The binder covers a largely helical surface on methionine adenosyltransferase from the spotted fever group. One helix there carries several basic side chains, another carries a row of acidic ones, and the adjoining loops mix polar and hydrophobic residues.

Target sequence: MVFGYACNETDSFMPAPIYYAHLLMTRQVYLRKQNILSWLRPDAQSQVTLRYENNKPIAIDTVVLSTQHHPAIQQKDLIEAVMEEIIKQALPSNLLHKDTKYLINPTGRFL

The starting binder is an antibody Fv: VH: QVQLVQSGAEVKKPGASVKVSCKASGYSLRRSLINWVRQAPGQGLEWMGDIHLYYSFSQYDKKFQGRVTMTRDTSISTAYMELSRLRSDDTAVYYCARLYLEGFTFIVKLVWGQGTTVTVSS VL: DIQMTQSPSFLSASVGDRVTITCRASQGIDFEVAWYQQKPEKAPKRLIYATDILESGVPSRFSGSGSGTEFTLTISSLQPEDFATYYCQQYQDGSLTFGQGTKLEIK

The predicted pose of the binder on its target:
């Protein structure tokens, strides 16, 4: 794959929203396939929205993460695990602001 | 570095239950999955199920569904496996094995307990 | 569940030999295959995970390979301490199964 467009937002030469969404999904797959979070299931998607000033990313505005899961995991545990082990581990802490919005399985259970 | 210590050997009669403990020491409860595996004399390894030390989640192999219960006590970092309605063919060594993600390296590690011999005799 | 069938069940070999043990899966596996060594009266020891990644401290004479439904463990030059029983294991998507084992004995 070629990342040939001129972009200084990330080292990968991807636009930052796409790059961060990719990092989230890579982390979900890793934890699932290494069986660290054994209730994760294959279907997942994410979206990252950035706030820009002077054409530079200054904060992550919104993180949306939807992940398929085993029905027995409690919702509060799912949310905590996604926050602590996926989002906070995959995304740069200097862009995670106190006002950053997190939407984890926002339409409810994902079986 | 990280140690798993299991409870001692048990001798049980058919129809009884056994509860084996597995005390984990270490870095992070959130990143720890305890697997239970048994091995009957002269036989291969048989996965029974797993339980998270932190999250309220466990799952069992179909073979043991209805007879096995896995629990944990997060305050003392201990996992438990209870097998009920014991039969003579449940005679085995029962192992716990901790799969965990270590520190900032994101290296997955697997550590085994010493095993607990359970003998079911009529 | 994915079934894992090992072959051979029993293998006799000499020190210095190259040994290959095969596991066949009942359906495709992406990369979630591990290999274990077990000596008598001991807990199993994981040698390889994710098909071909050596566990820390495992000698380089051990290697893993495979894809789809066929996975192999190779010992390039057998040493006296390698005589043991070997198990493959799949761990895809929270489903775990072991192969039935391969006992490796000295010829």

Numbering is sequential along each chain and follows no antibody scheme. At the start, heavy CDR-H2 lies against target S38, W39 and H70 and the acidic helix around D77 and E80. Heavy CDR-H3 and the light chain meet the basic helix around target Y30, R32 and K33.

All structures and binding outcomes here are predictions, with no measurements behind them. Each trial is compared with the parent, meaning the best design so far.

## Trial 1: heavy Y55R

Heavy Y55 in CDR-H2 rests against target L37, D77 and A81, and this change makes it an arginine. The variant is inferior by the score, so the parent stays. The arginine cannot be placed reliably. A positive charge looks reasonable beside an acidic helix, but it probably does not make up for the packing of a broad ring.

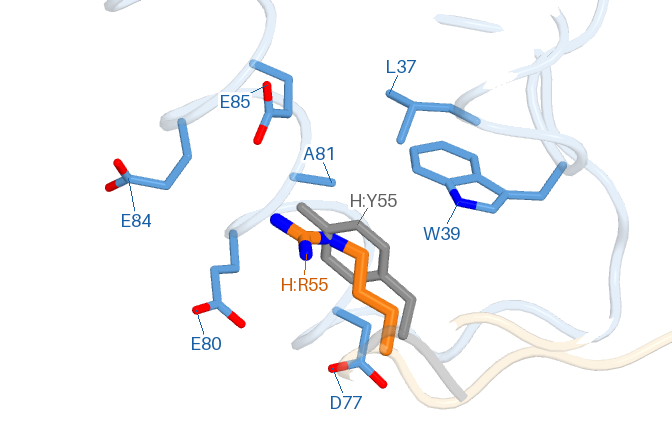
Heavy Y55R, with the old side chain in gray, the new one in orange and target residues, including L37, D77 and A81, in blue. Dashes in these pictures mark polar contacts in a single prediction; some don't hold up in repeat predictions, and the text doesn't count them.

## Trial 2: heavy Y54P

Proline replaces the neighboring heavy Y54, which leans on target E80 and hydrogen bonds to it. Predicted affinity is much lower, and the change is dropped. No dependable pose emerges. Proline cannot supply the tyrosine's hydrogen bond and also restricts the backbone, so lost contact and a distorted CDR-H2 are both plausible causes.

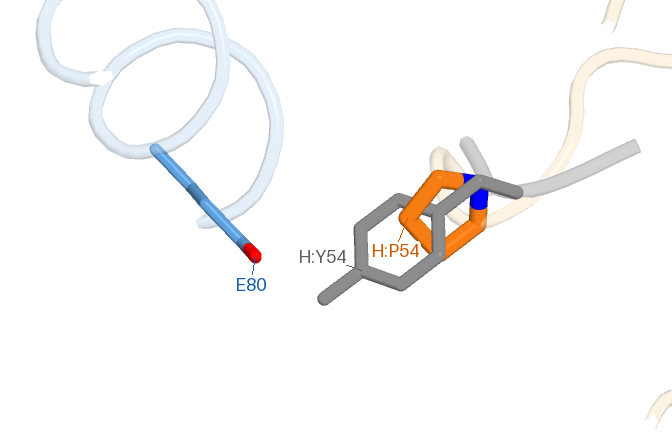
Heavy Y54P beside target E80.

## Trial 3: heavy F57M

Heavy F57, also in CDR-H2, touches two target loops, one at S38 and W39 and the other at H70, A72 and I73. Changing it to methionine is expected to hurt, and phenylalanine stays. The new contacts are uncertain. Methionine is still hydrophobic, but its thin, flexible chain probably fills this space less well than a flat ring.

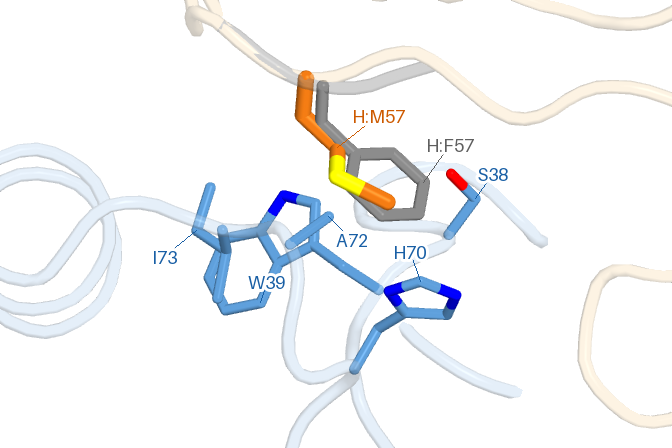
Heavy F57M among target S38, W39, H70, A72 and I73.

## Trial 4: heavy F57R

Here arginine takes the place of heavy F57 between the same two target loops. By the score, this variant is far inferior to the parent and is set aside. Its binding geometry is unresolved. Although arginine ends in a flat group, that group is charged and likely costly to shield from water against target W39 and I73.

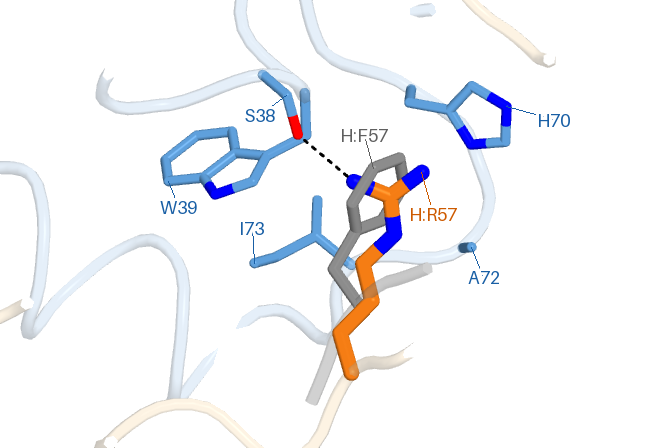
Heavy F57R with target S38, W39, H70, A72 and I73.

## Trial 5: heavy F57Q

This change swaps the heavy F57 ring, which lies on target W39, I73 and their neighbors, for glutamine. It is predicted to be very harmful, and the parent is kept. There is no trustworthy model of the new contacts. Glutamine is neutral and close to methionine in size, so its larger penalty suggests that polarity is a problem here even without a charge.

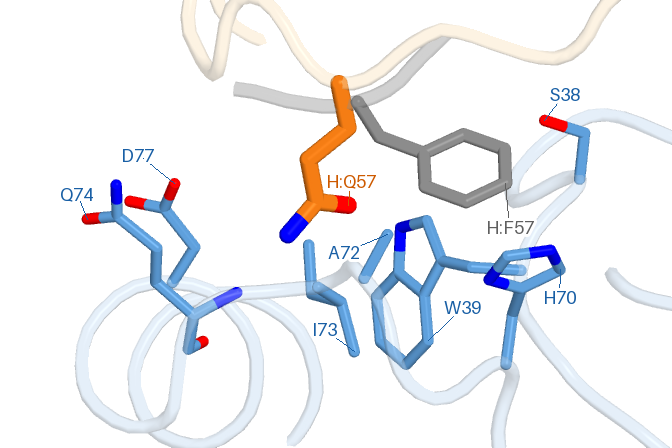
Heavy F57Q laid onto the parent's pose, near target S38, W39, H70, I73 and Q74.

## Trial 6: heavy Y55E

Back at heavy Y55, glutamate replaces the ring that contacts target L37, D77 and A81. Predicted affinity falls far below the parent's, so tyrosine remains. The variant has no reliable pose. The likely cost is twofold: aromatic packing disappears, and a negative charge arrives beside target D77 and E80. That would explain why glutamate fares worse than arginine.

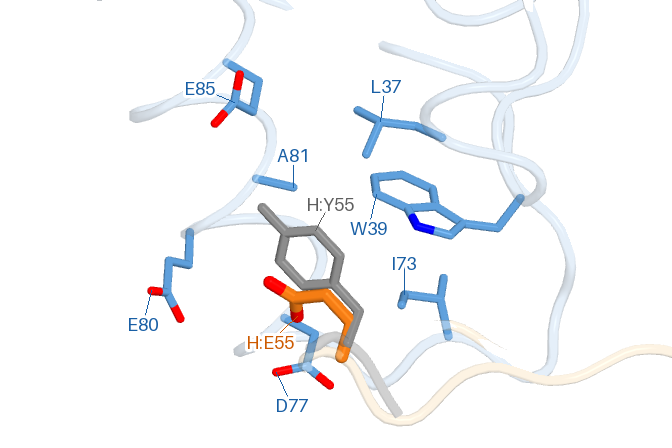
Heavy Y55E laid onto the parent's pose, with target L37, D77, E80 and A81.

## Trial 7: heavy F57D

Aspartate goes in for heavy F57, in the space lined by target S38, W39, H70, A72 and I73. The change is expected to hurt badly and is not kept. Its contacts cannot be read with confidence. A short, charged side chain probably neither reaches across the site nor tolerates burial, which fits the pattern that only hydrophobic methionine avoids a large penalty.

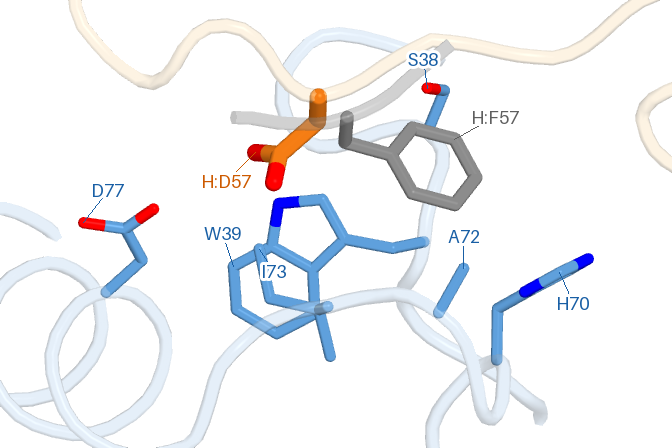
Heavy F57D laid onto the parent's pose, near target W39, H70, I73 and D77.

## Trial 8: light E55D

Light E55 in CDR-L2 has no consistent contact with the target, and aspartate shortens it by one methylene while keeping the charge. The variant is superior by the score and becomes the parent.

Light D55 makes no lasting contact either. Elsewhere, heavy Y55 gains packing against target E80, and heavy L99 against target I36. A small shift in how the Fv sits could be responsible, but no contact at the changed position explains the result.

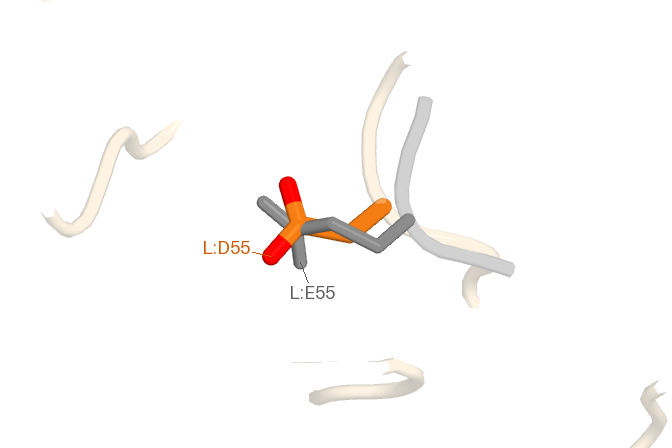
Light E55D, with no target residue close enough to be drawn.

## Trial 9: heavy S56R

Heavy S56 sits between the CDR-H2 aromatics and hydrogen bonds to target D77 through its own backbone. With arginine in its place, predicted affinity is higher, and the change is carried forward alongside light E55D.

Heavy R56 lies along target D77 and forms a salt bridge with it. It also comes near the positive charge of target K76, and heavy F104 loses its contact with target Q89. Pairing with the acidic helix apparently outweighs both costs. Unlike the arginines tried on either side, this one removes no aromatic ring.

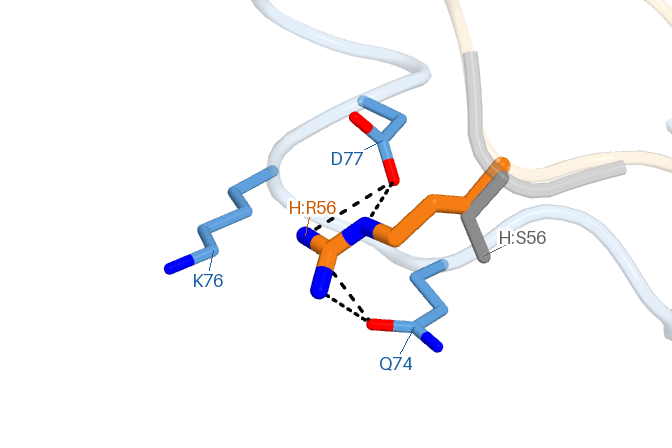
Heavy S56R with target Q74, K76 and D77.

## Trial 10: heavy K109E

This change reverses the charge of heavy K109, a CDR-H3 residue that does not regularly touch the target. It is predicted to be harmful, so lysine stays.

Heavy E109 also lacks a stable contact, yet the interface rearranges. Light D30 and E32 lose their salt bridges to target K33, and heavy L99 comes off target I36. In exchange, light E32 pairs with target R32, and light F31 meets target V29 and R32. The trade may be a poor one, though how the charge reversal brings it about is unclear.

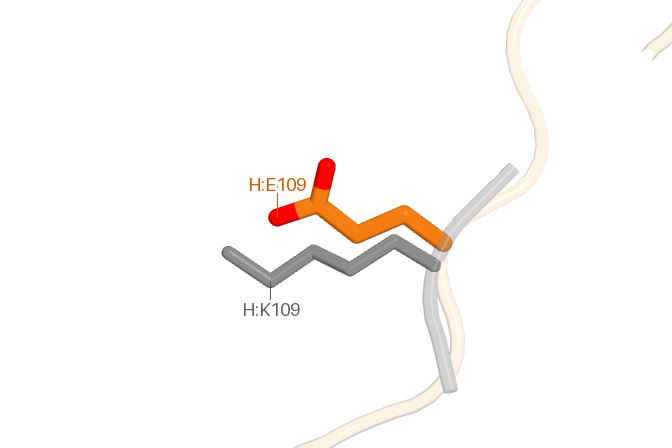
Heavy K109E, with no target residue near enough to show.

## Trial 11: heavy Y55E on the current parent

Glutamate is tried at heavy Y55 again, now with light E55D and heavy S56R present and the tyrosine lying against target W39, D77, E80 and A81. The result is far inferior by the score, and the parent stands. As before, the pose is too uncertain to interpret. The adjacent heavy R56 does not rescue the change, presumably because the ring is still missing and the carboxylate still faces an acidic surface.

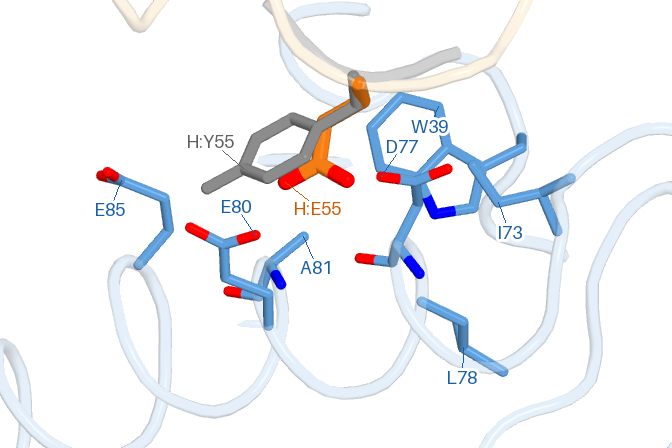
Heavy Y55E laid onto the parent's pose, among target W39, D77, E80, A81 and E85.

## Trial 12: heavy F106Y

Heavy F106 in CDR-H3 uses its backbone to hydrogen bond with target Y30, and tyrosine adds a hydroxyl to its ring. The change is predicted to be harmless but no real help, so it is not adopted. Heavy Y106 keeps the same backbone bond. The hydroxyl finds no evident partner, which probably explains why so little changes.

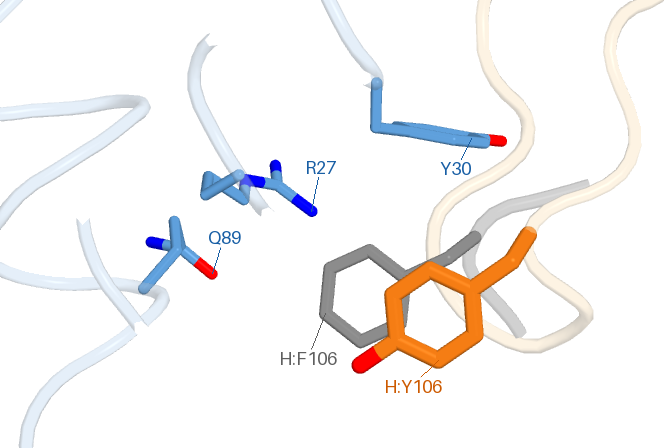
Heavy F106Y near target R27, Y30 and Q89.

## Trial 13: heavy L33N

In CDR-H1, heavy L33 sits against target N35 and S38. Replacing it with asparagine, which is similar in size but polar, is expected to help, and this variant becomes the parent.

Heavy N33 hydrogen bonds to the backbone of target N35. Heavy Y55 also gains packing and a hydrogen bond with target E85. An amide likely suits this polar stretch of loop because it can satisfy a backbone group that leucine can only cover, though the added tyrosine contacts may contribute too.

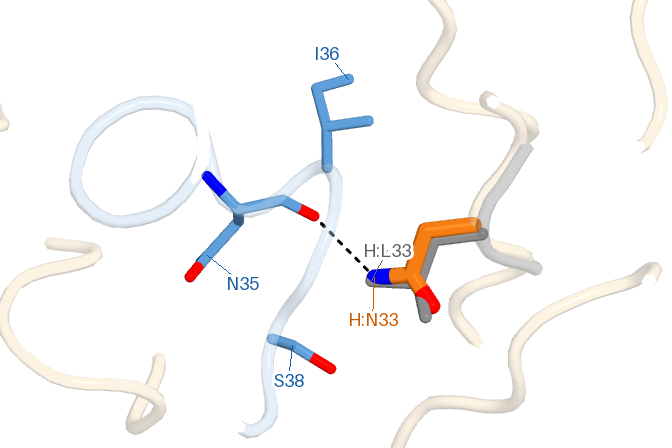
Heavy L33N with target N35, I36 and S38.

## Trial 14: heavy R31Y

Heavy R31 in CDR-H1 forms a salt bridge with target E85 and a hydrogen bond with Q89, while sitting close to the like charge of target R27. When it becomes tyrosine, predicted affinity is lower, and arginine is retained.

Heavy Y31 rests on target E85 and hydrogen bonds to it. Heavy H52 gains contacts with target L37 and S38, and heavy Y54 with E80, while heavy Y55 loses target W39. The salt bridge and the Q89 bond seem to be worth more than these gains and the relief from repulsion.

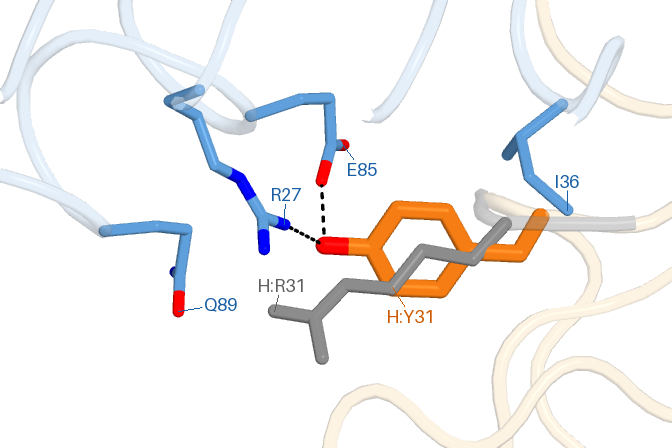
Heavy R31Y with target R27, I36, E85 and Q89.

## Trial 15: light F31T

Light F31 in CDR-L1 lies against target K33, and here it becomes threonine. Predicted affinity is about the same, so the parent is unchanged. Light T31 hydrogen bonds to target K33, and light Y49 picks up contact with target Q34. Lysine offers both a hydrocarbon stem and a polar tip, so one kind of interaction may simply stand in for the other.

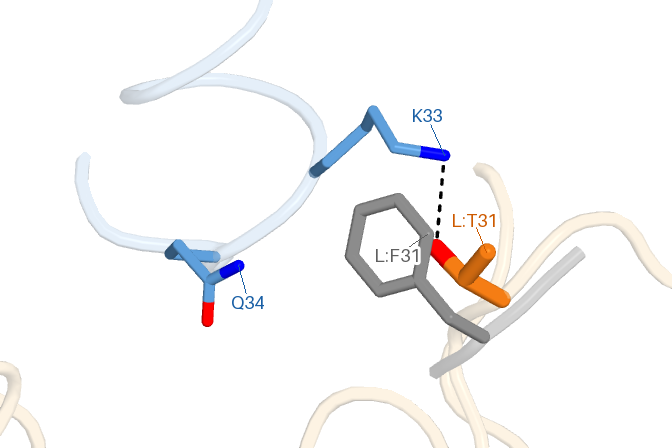
Light F31T beside target K33 and Q34.

## The resulting design

The best design overall is the trial 13 variant, which carries light E55D, heavy S56R and heavy L33N. It is far superior to the start by the score, and its interface is modelled with confidence.

Final sequence: VH: QVQLVQSGAEVKKPGASVKVSCKASGYSLRRSNINWVRQAPGQGLEWMGDIHLYYRFSQYDKKFQGRVTMTRDTSISTAYMELSRLRSDDTAVYYCARLYLEGFTFIVKLVWGQGTTVTVSS VL: DIQMTQSPSFLSASVGDRVTITCRASQGIDFEVAWYQQKPEKAPKRLIYATDILDSGVPSRFSGSGSGTEFTLTISSLQPEDFATYYCQQYQDGSLTFGQGTKLEIK

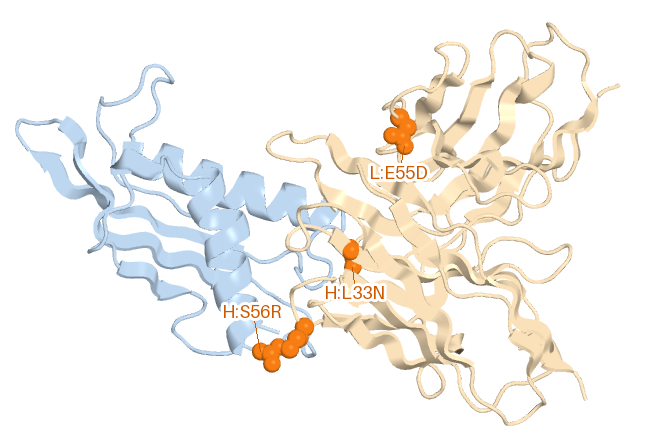
The whole final complex, with the target in pale blue, the binder in pale orange and side chains that differ from the start as orange spheres.

## What this target wants from a binder

The predictions favor an aromatic CDR-H2 at the center of the interface: phenylalanine at heavy 57 against target W39, H70 and I73, and tyrosines at heavy 54 and 55 along the acidic helix. The case for heavy 54 is the least specific, since only proline is tried there.

Around those rings, they favor arginines at heavy 56 and 31 to pair with target D77 and E85, and a small amide at heavy 33 to bond to the backbone of target N35. On the basic helix, acidic light D30, E32 and D93 meet target K33 and R32, although none is tested directly. Heavy 106 tolerates tyrosine, and light 31 tolerates threonine. Aspartate is preferred to glutamate at light 55, for reasons the contacts leave open.

The changes to avoid, by these predictions, are polar or charged residues at heavy 57, glutamate at heavy 55 and proline at heavy 54. Methionine at heavy 57, arginine at heavy 55, tyrosine at heavy 31 and a charge reversal at heavy 109 cost less but are still expected to hurt. Matching the target's charge is favored where it leaves the aromatic packing intact.